# Antibody Fv variants against a Pseudomonadota VOC domain-containing protein

Target, a VOC domain-containing protein from Pseudomonadota: MIEFKWDHLQLCSADAEATAAWFARCLNAEIVRRPGRVDLRIGSINLFITSLASAQTVRPHEEQRQGIDHFGVVVDDLDAAFEHLLRCDAEIVEPVKRVRPGVRACFVRSPGDILVEILERRPAEMTFT

Starting Fv: VH: QVQLQESGPGLVKPSETLSLTCTVSGFPVTRRDNHWVRQAPGKGLEWLGVIRHYGNTYYNTPFTSRLTISVDTSKNQFSLKLSSVTAADTAVYYCARSYGGALLHWGQGTLVTVSS VL: EIVLTQSPDFQSVTPKEKVTITCRASQSVFKSLHWYQQKPDQSPKLLIKHAKLLQSGIPSRFSGSGSGTDFTLTINSLEAEDAATYYCQQSQSNIRTFGQGTKLEIK

Folding the sequences together gives this model.
Amino acid sequence: MIEFKWDHLQLCSADAEATAAWFARCLNAEIVRRPGRVDLRIGSINLFITSLASAQTVRPHEEQRQGIDHFGVVVDDLDAAFEHLLRCDAEIVEPVKRVRPGVRACFVRSPGDILVEILERRPAEMTFT
Amino acid sequence: QVQLQESGPGLVKPSETLSLTCTVSGFPVTRRDNHWVRQAPGKGLEWLGVIRHYGNTYYNTPFTSRLTISVDTSKNQFSLKLSSVTAADTAVYYCARSYGGALLHWGQGTLVTVSS
Amino acid sequence: EIVLTQSPDFQSVTPKEKVTITCRASQSVFKSLHWYQQKPDQSPKLLIKHAKLLQSGIPSRFSGSGSGTDFTLTINSLEAEDAATYYCQQSQSNIRTFGQGTKLEIK
């Protein structure tokens, strides 16, 4: 059986250092510097950031597109994470809401208009009635 | 930097459609949430509706049958149409843009009078 | 619909005094409550976002507190220029709502 494993997400940024600083500040990313690039780690997820010489190629000109809408990270305590994000002056796109039984989430906007979902997952509870 | 300006007729006859446009400068109109808020003379603020950054609209309950909010990306504008107006719709109309849910940028407001 | 009820509707106040305005939500809005100041013939101005975060350029005599259903705007050492109407607004729901407003006048 072929096993597929997560390796990384590649981000392109007009300012790789500012983007890395945002992830380190707001999402507690670990910064790993390399010659000519900035790498990040959030838990087991690798994010690699390359700089663009010009902001003109940061995103398409089309009014609508399909593709990656957002990515998600999980936390143990979403209320505490939300308060941390507010202290970081992160742009809240969606406040904390129940998405489905056992799952709450909020959304923030990272540099370059990349949406990040912050999730809290709990085991399903038995319902008595 | 980010500036919003309302435009449209200041006088509208009863039963007709009130139409206003907000011109956004300094930021793409489709990148954040855009709101209409009104204030009748001597009264409080009344939220009318929003067109969200991904195009969905939400309207305050009394207005769901009469209100349309739309966007024109080529002109960097968003608009309000309120049908079947009466004297009760006389108000100052504001456009506003939210950041993180807070209404950070406001237009100067435009008075619309509904009168026969 | 989330109803926001402000108290008081009107208050006549003396300069240098501490002023407290409350906003109560009909259901929890967690931290998604914002405060605005409106002076006569002007657009509203954002003062406080997310219950307690002071907007850039707003004097530090303004502060906010609360979470869930009960929120407070405080003006420490009122100044004459603070005579205005104050509104709370929630963004927990996609259908936003404002409180009815609180008018402050200077004695």

The site combines a helical face (Asp79, Phe82, Glu83, Leu86), a loop from Asp89 to Val96, and strand residues Arg109 and Asp113. The binder's light chain (LC) covers the helix and both ends of the loop, while arginines of its heavy chain (HC) pair with target Glu91, Glu94 and Asp113.

Binder residues are marked HC or LC and numbered sequentially along each chain; unmarked residues belong to the target. All structures and binding outcomes here are computed predictions, and none comes from an assay. Each candidate is compared with the working design, the best so far.

## CDR-H3 and the target loop

HC p.Gly100Glu, in CDR-H3, comes out far behind in the prediction. The glycine only grazes Glu91 and Ile92, and the candidate cannot be placed reliably on the target. A larger, negative side chain beside Glu91 is a plausible cause.

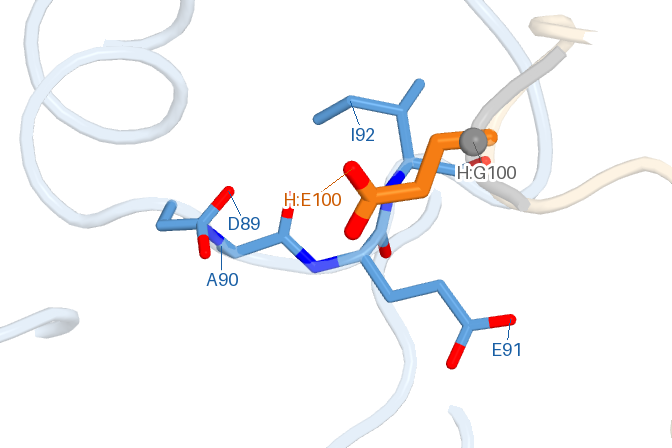
HC p.Gly100Glu is overlaid on the earlier pose near Glu91 and Ile92, with the old side chain gray, the new one orange and target residues blue. In every panel, a dashed line is a polar contact in that particular model; only those that persist from model to model count as bonds in the text.

At the next position, HC p.Gly101Leu raises predicted affinity and enters the working design. Where glycine just reaches Ile92, leucine rests against Ile92, Val93 and Pro95, probably burying this nonpolar part of the loop. LC Lys31 also gains contact with Phe82.

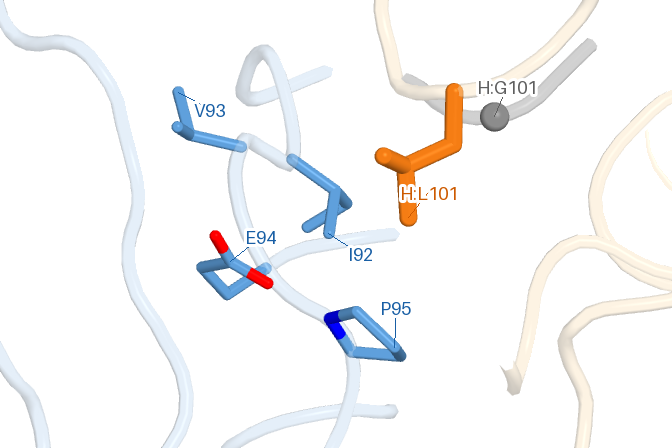
HC p.Gly101Leu is shown with Ile92, Val93, Glu94 and Pro95.

## The charged patch, helix and loop backbone

With HC p.Thr30Glu and HC p.Arg32Tyr in CDR-H1, computed binding goes down sharply. No dependable model of the complex emerges. The pair removes the arginine's salt bridges to Glu91 and Asp113 and puts an acid where threonine brushes Glu62, so either mutation could contribute.

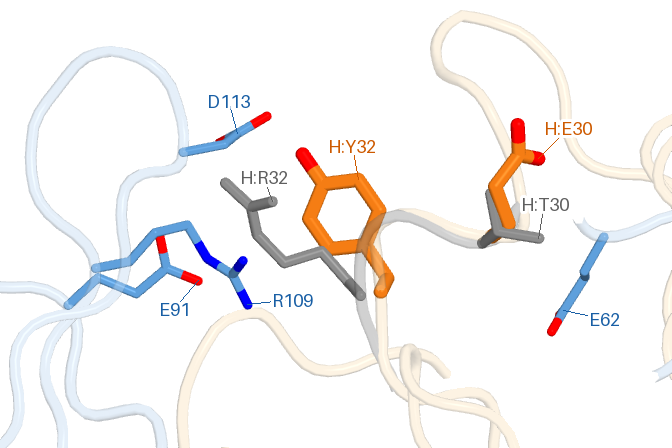
HC p.Thr30Glu and HC p.Arg32Tyr are overlaid on the earlier pose near Glu62, Glu91, Arg109 and Asp113.

Combining HC p.Arg32Glu with HC p.Tyr54Ile in CDR-H2 lowers predicted affinity. The glutamate pairs with Arg109 but gives up both original salt bridges and sits near the like charge of Glu91, which HC Arg31 now engages. The isoleucine loses tyrosine's faint contact with Glu94. The charge reversal may suit this mostly acidic patch poorly, but its effect is not isolated.

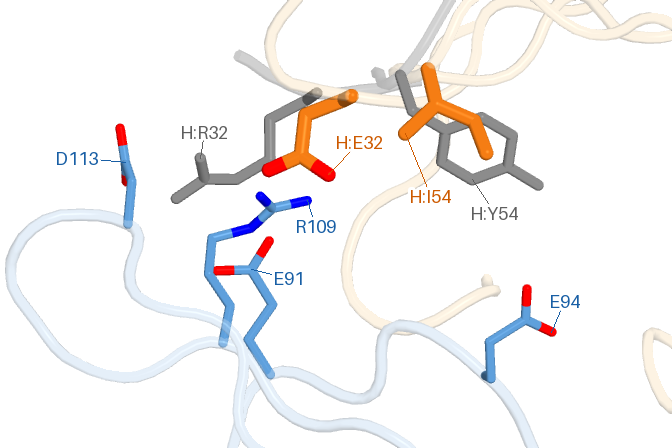
HC p.Arg32Glu and HC p.Tyr54Ile appear with Glu91, Glu94, Arg109 and Asp113.

The candidate carrying HC p.Tyr54Lys and, in CDR-L2, LC p.Leu53Phe comes out ahead in the prediction. Lysine forms a salt bridge with Asp69, while phenylalanine keeps leucine's contact with Leu86 and extends along the helix to Arg87. Charge pairing and broader packing may both help, although LC Lys31 loses contact with Phe82 and Leu86. Both mutations are carried forward.

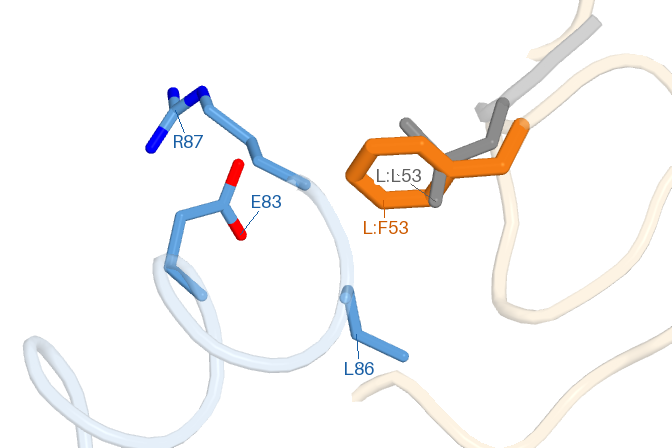
LC p.Leu53Phe is shown beside Glu83, Leu86 and Arg87.

HC p.Gly100Ser leaves computed binding about the same and is not retained. Serine lies against Glu91 and hydrogen-bonds to the backbone of Ala90 and Ile92. These new bonds may only repay the cost of displacing water.

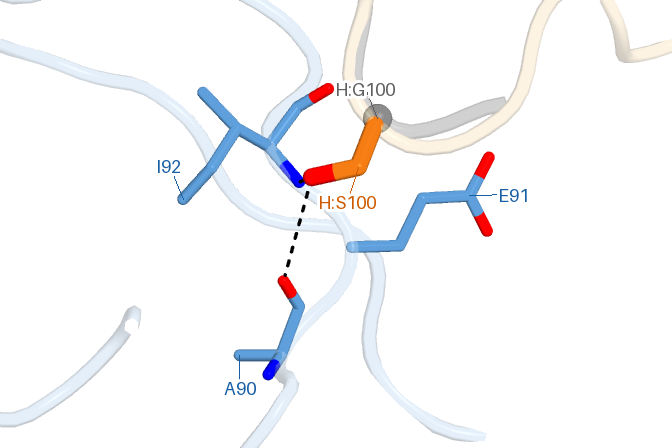
HC p.Gly100Ser appears with Ala90, Glu91 and Ile92.

## The helical face and the surface around Pro95

For LC p.Lys52His in CDR-L2 with LC p.Gln92Tyr in CDR-L3, predicted affinity is lower. Histidine replaces a salt bridge to Glu83 with a hydrogen bond. Tyrosine keeps the Pro95 contact and adds packing and a backbone hydrogen bond at Lys97, but lacks glutamine's bond to the Val96 backbone. Either exchange could be responsible.

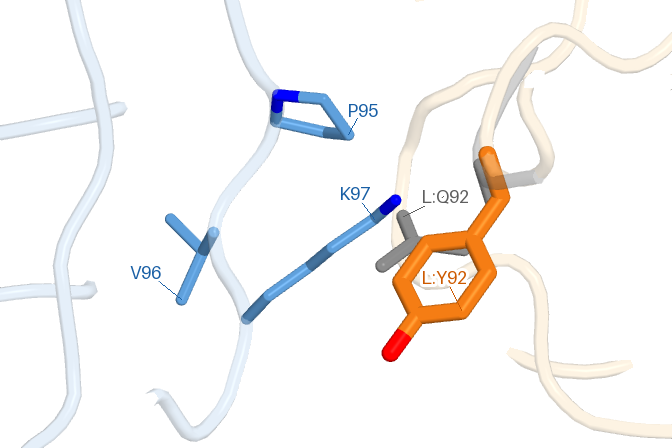
LC p.Gln92Tyr is shown with Pro95, Val96 and Lys97.

LC p.Ser32Leu in CDR-L1, together with LC p.Gln92Leu, falls far behind in the prediction. LC Leu32 presses on Phe82 and Pro95, where serine only skims the proline, but LC Leu92 loses the Val96 hydrogen bond and most contact with Pro95. LC Phe30 also leaves Asp79 and Val96, and HC Leu101 leaves Val93, suggesting a wider disturbance of the fit.

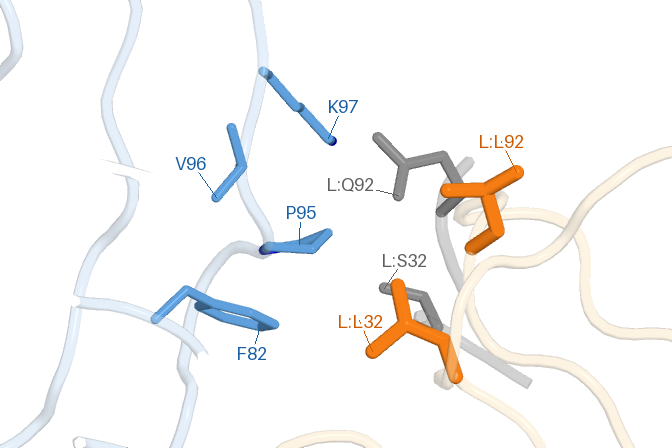
LC p.Ser32Leu and LC p.Gln92Leu appear with Phe82, Pro95, Val96 and Lys97.

Pairing HC p.Leu101Phe with LC p.His50Val in CDR-L2 gives much lower predicted affinity. Phenylalanine retains Ile92 and Pro95 and gains a backbone-to-backbone hydrogen bond with Ile92, but loses Val93. Valine contacts Phe82 and Leu86, whereas histidine spans Leu86 and Ile92. Losing that link between helix and loop may matter, as may the ring's bulk.

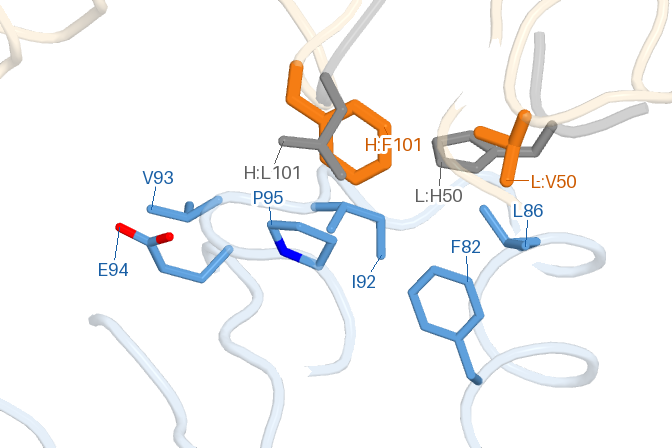
HC p.Leu101Phe and LC p.His50Val are shown with Phe82, Leu86 and Ile92 through Pro95.

With HC p.His53Phe in CDR-H2 and LC p.Lys31Leu in CDR-L1, computed binding goes up, and both join the working design. Phenylalanine keeps histidine's contact with Val93 and adds Leu115. Leucine trades a salt bridge to Glu83 for packing across Phe82, Glu83 and Leu86, and LC Asn94 gains a hydrogen bond to Lys97. Greater nonpolar burial is a likely explanation, though neither mutation can be credited alone.

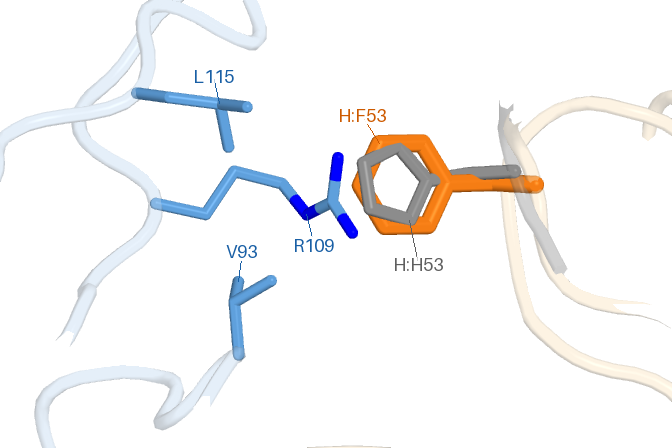
HC p.His53Phe appears beside Val93, Arg109 and Leu115.

## The Glu91 region and its flanks

In CDR-H3, HC p.Tyr99Phe with HC p.Gly100Phe comes out behind in the prediction. HC Phe99 meets Glu91 as tyrosine does, while HC Phe100 spreads over Asp89, Ala90 and Glu91. The framework residue LC Lys49 loses its salt bridge to Asp89, so the added ring may cover acidic groups while displacing a charged partner.

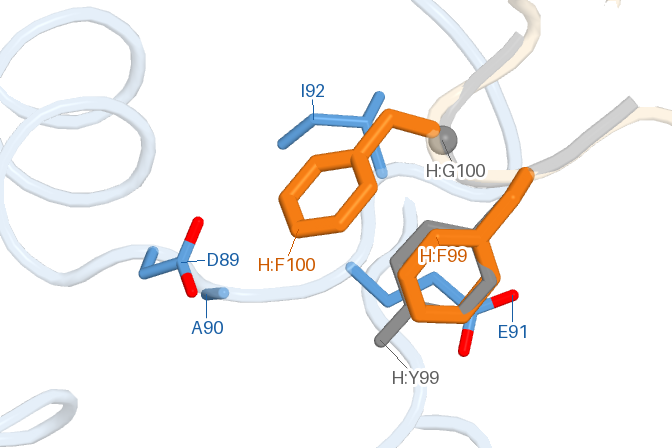
HC p.Tyr99Phe and HC p.Gly100Phe are shown with Asp89 through Ile92.

HC p.Tyr99Asp with HC p.Gly100Ser leaves predicted affinity essentially unchanged, and neither is kept. Aspartate replaces tyrosine's packing on Glu91 with a nearby like charge, while serine contacts Glu91 and bonds to the Ile92 backbone. The contacts do not explain why the repulsion costs so little.

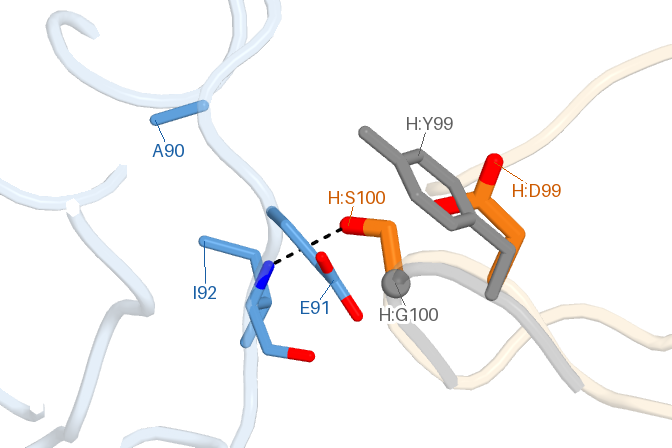
HC p.Tyr99Asp and HC p.Gly100Ser appear with Ala90, Glu91 and Ile92.

HC p.Gly100Ser alone, now in the current working design, comes out level in the prediction. Serine again touches Glu91 and bonds to the Ile92 backbone, so it is unlikely to be masking a large penalty from aspartate in the preceding candidate. Glycine stays.

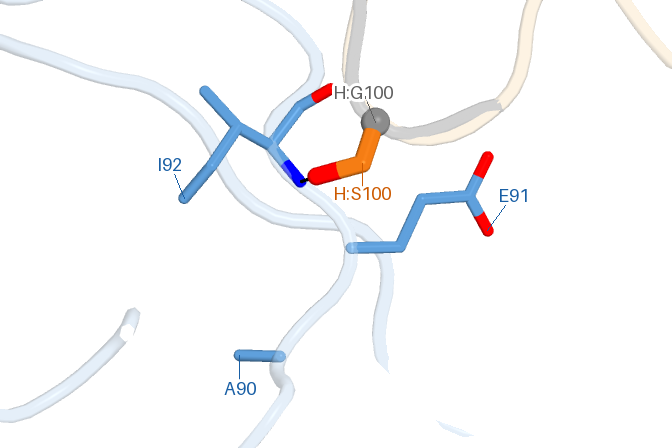
HC p.Gly100Ser is shown beside Ala90, Glu91 and Ile92.

When HC p.Leu101Tyr accompanies LC p.Phe53Trp, computed binding goes down. Tyrosine keeps leucine's contacts and adds Glu94 and a backbone-to-backbone hydrogen bond with Ile92. Tryptophan covers Leu86 and Arg87 as phenylalanine does. These contacts do not account for the loss, though the larger rings may fit less comfortably.

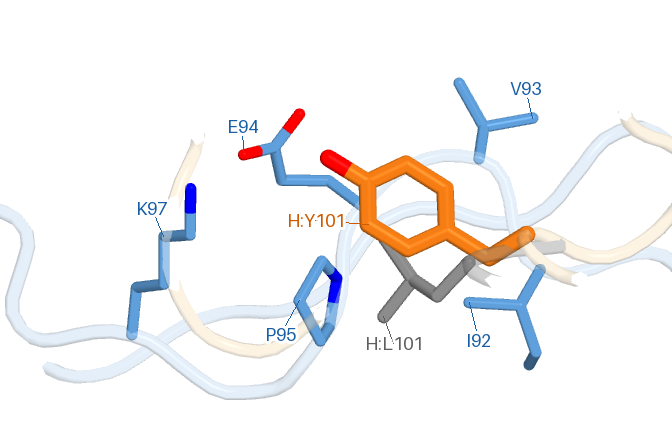
HC p.Leu101Tyr appears with Ile92, Val93, Glu94, Pro95 and Lys97.

HC p.Leu101Met makes no clear difference to predicted affinity, and leucine remains. Methionine holds Ile92 and Val93 but not Pro95, suggesting that a flexible nonpolar side chain of similar size serves about as well.

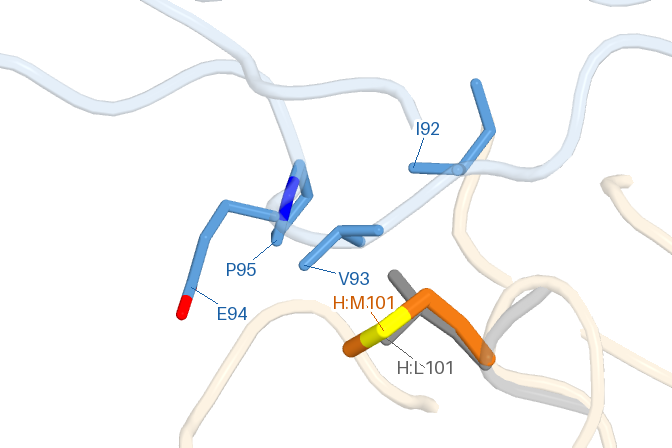
HC p.Leu101Met is shown with Ile92 through Pro95.

With HC p.Arg32Tyr alone, computed binding holds steady, and the arginine is kept. Tyrosine loses the salt bridges to Glu91 and Asp113 and scarcely reaches Glu91, but HC Arg31 pairs with that glutamate and may compensate. This points to HC Glu30, or the combination, as the source of the earlier large loss, although the working design has since changed.

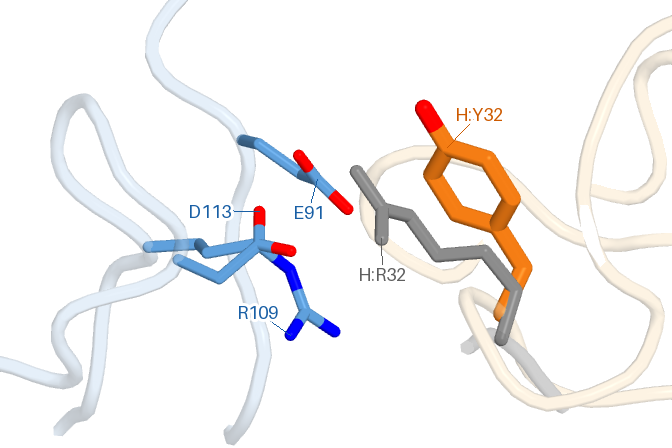
HC p.Arg32Tyr appears beside Glu91, Arg109 and Asp113.

The candidate with HC p.Thr30Ala and HC p.Tyr99Asn roughly ties in the prediction and is not adopted. Neither threonine nor alanine makes a lasting target contact, and asparagine rests on Glu91 as tyrosine does. An aromatic ring appears unnecessary there.

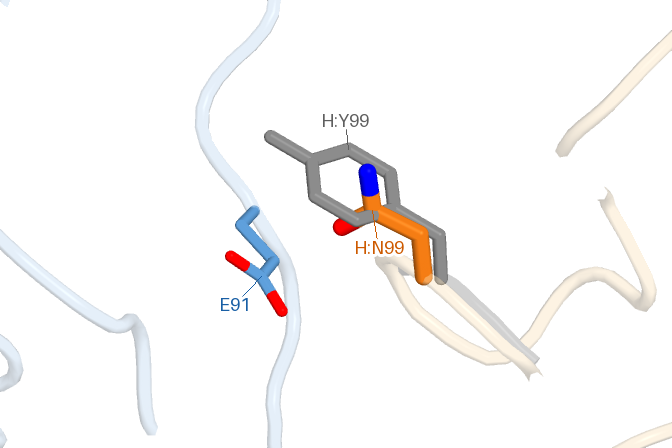
HC p.Tyr99Asn is shown with Glu91.

## The complete interface

The best design carries HC p.His53Phe, HC p.Tyr54Lys, HC p.Gly101Leu, LC p.Lys31Leu and LC p.Leu53Phe. Its predicted affinity is far higher than that of the start, and its interface is modelled with confidence.

Final Fv: VH: QVQLQESGPGLVKPSETLSLTCTVSGFPVTRRDNHWVRQAPGKGLEWLGVIRFKGNTYYNTPFTSRLTISVDTSKNQFSLKLSSVTAADTAVYYCARSYGLALLHWGQGTLVTVSS VL: EIVLTQSPDFQSVTPKEKVTITCRASQSVFLSLHWYQQKPDQSPKLLIKHAKFLQSGIPSRFSGSGSGTDFTLTINSLEAEDAATYYCQQSQSNIRTFGQGTKLEIK

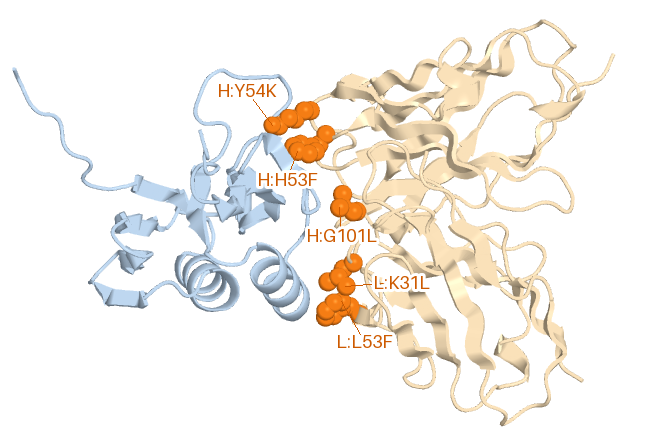
The final complex is shown with the target pale blue, the binder pale orange and the side chains that differ from the start as orange spheres.

The predictions favor nonpolar coverage of both loop and helix. The clearest case is a medium-sized hydrophobic residue at HC 101, leucine or methionine, against Ile92 and Val93. HC Phe53 extends that coverage to Leu115, and LC Leu31 and LC Phe53 cover the helix around Leu86, although each is supported only as part of a pair.

Around this core, the favored design sets positive charges against target acids: HC Arg31 and HC Arg32 at the Glu91 and Asp113 patch, HC Arg52 at Glu94, HC Lys54 at Asp69, LC Lys49 at Asp89 and LC Lys52 at Glu83. It also retains LC Phe30 and LC His50 between helix and loop, and the bond from LC Gln92 to the Val96 backbone. HC 99 tolerates varied side chains, and HC 32 accepts tyrosine.

The predictions favor glycine or serine at HC 100 and argue against glutamate there. With less certainty, because the mutations come in pairs, they also favor avoiding acids at HC 30 and HC 32, aromatic rings at HC 100 and HC 101, added bulk at LC 32, and replacement of LC His50 or LC Gln92.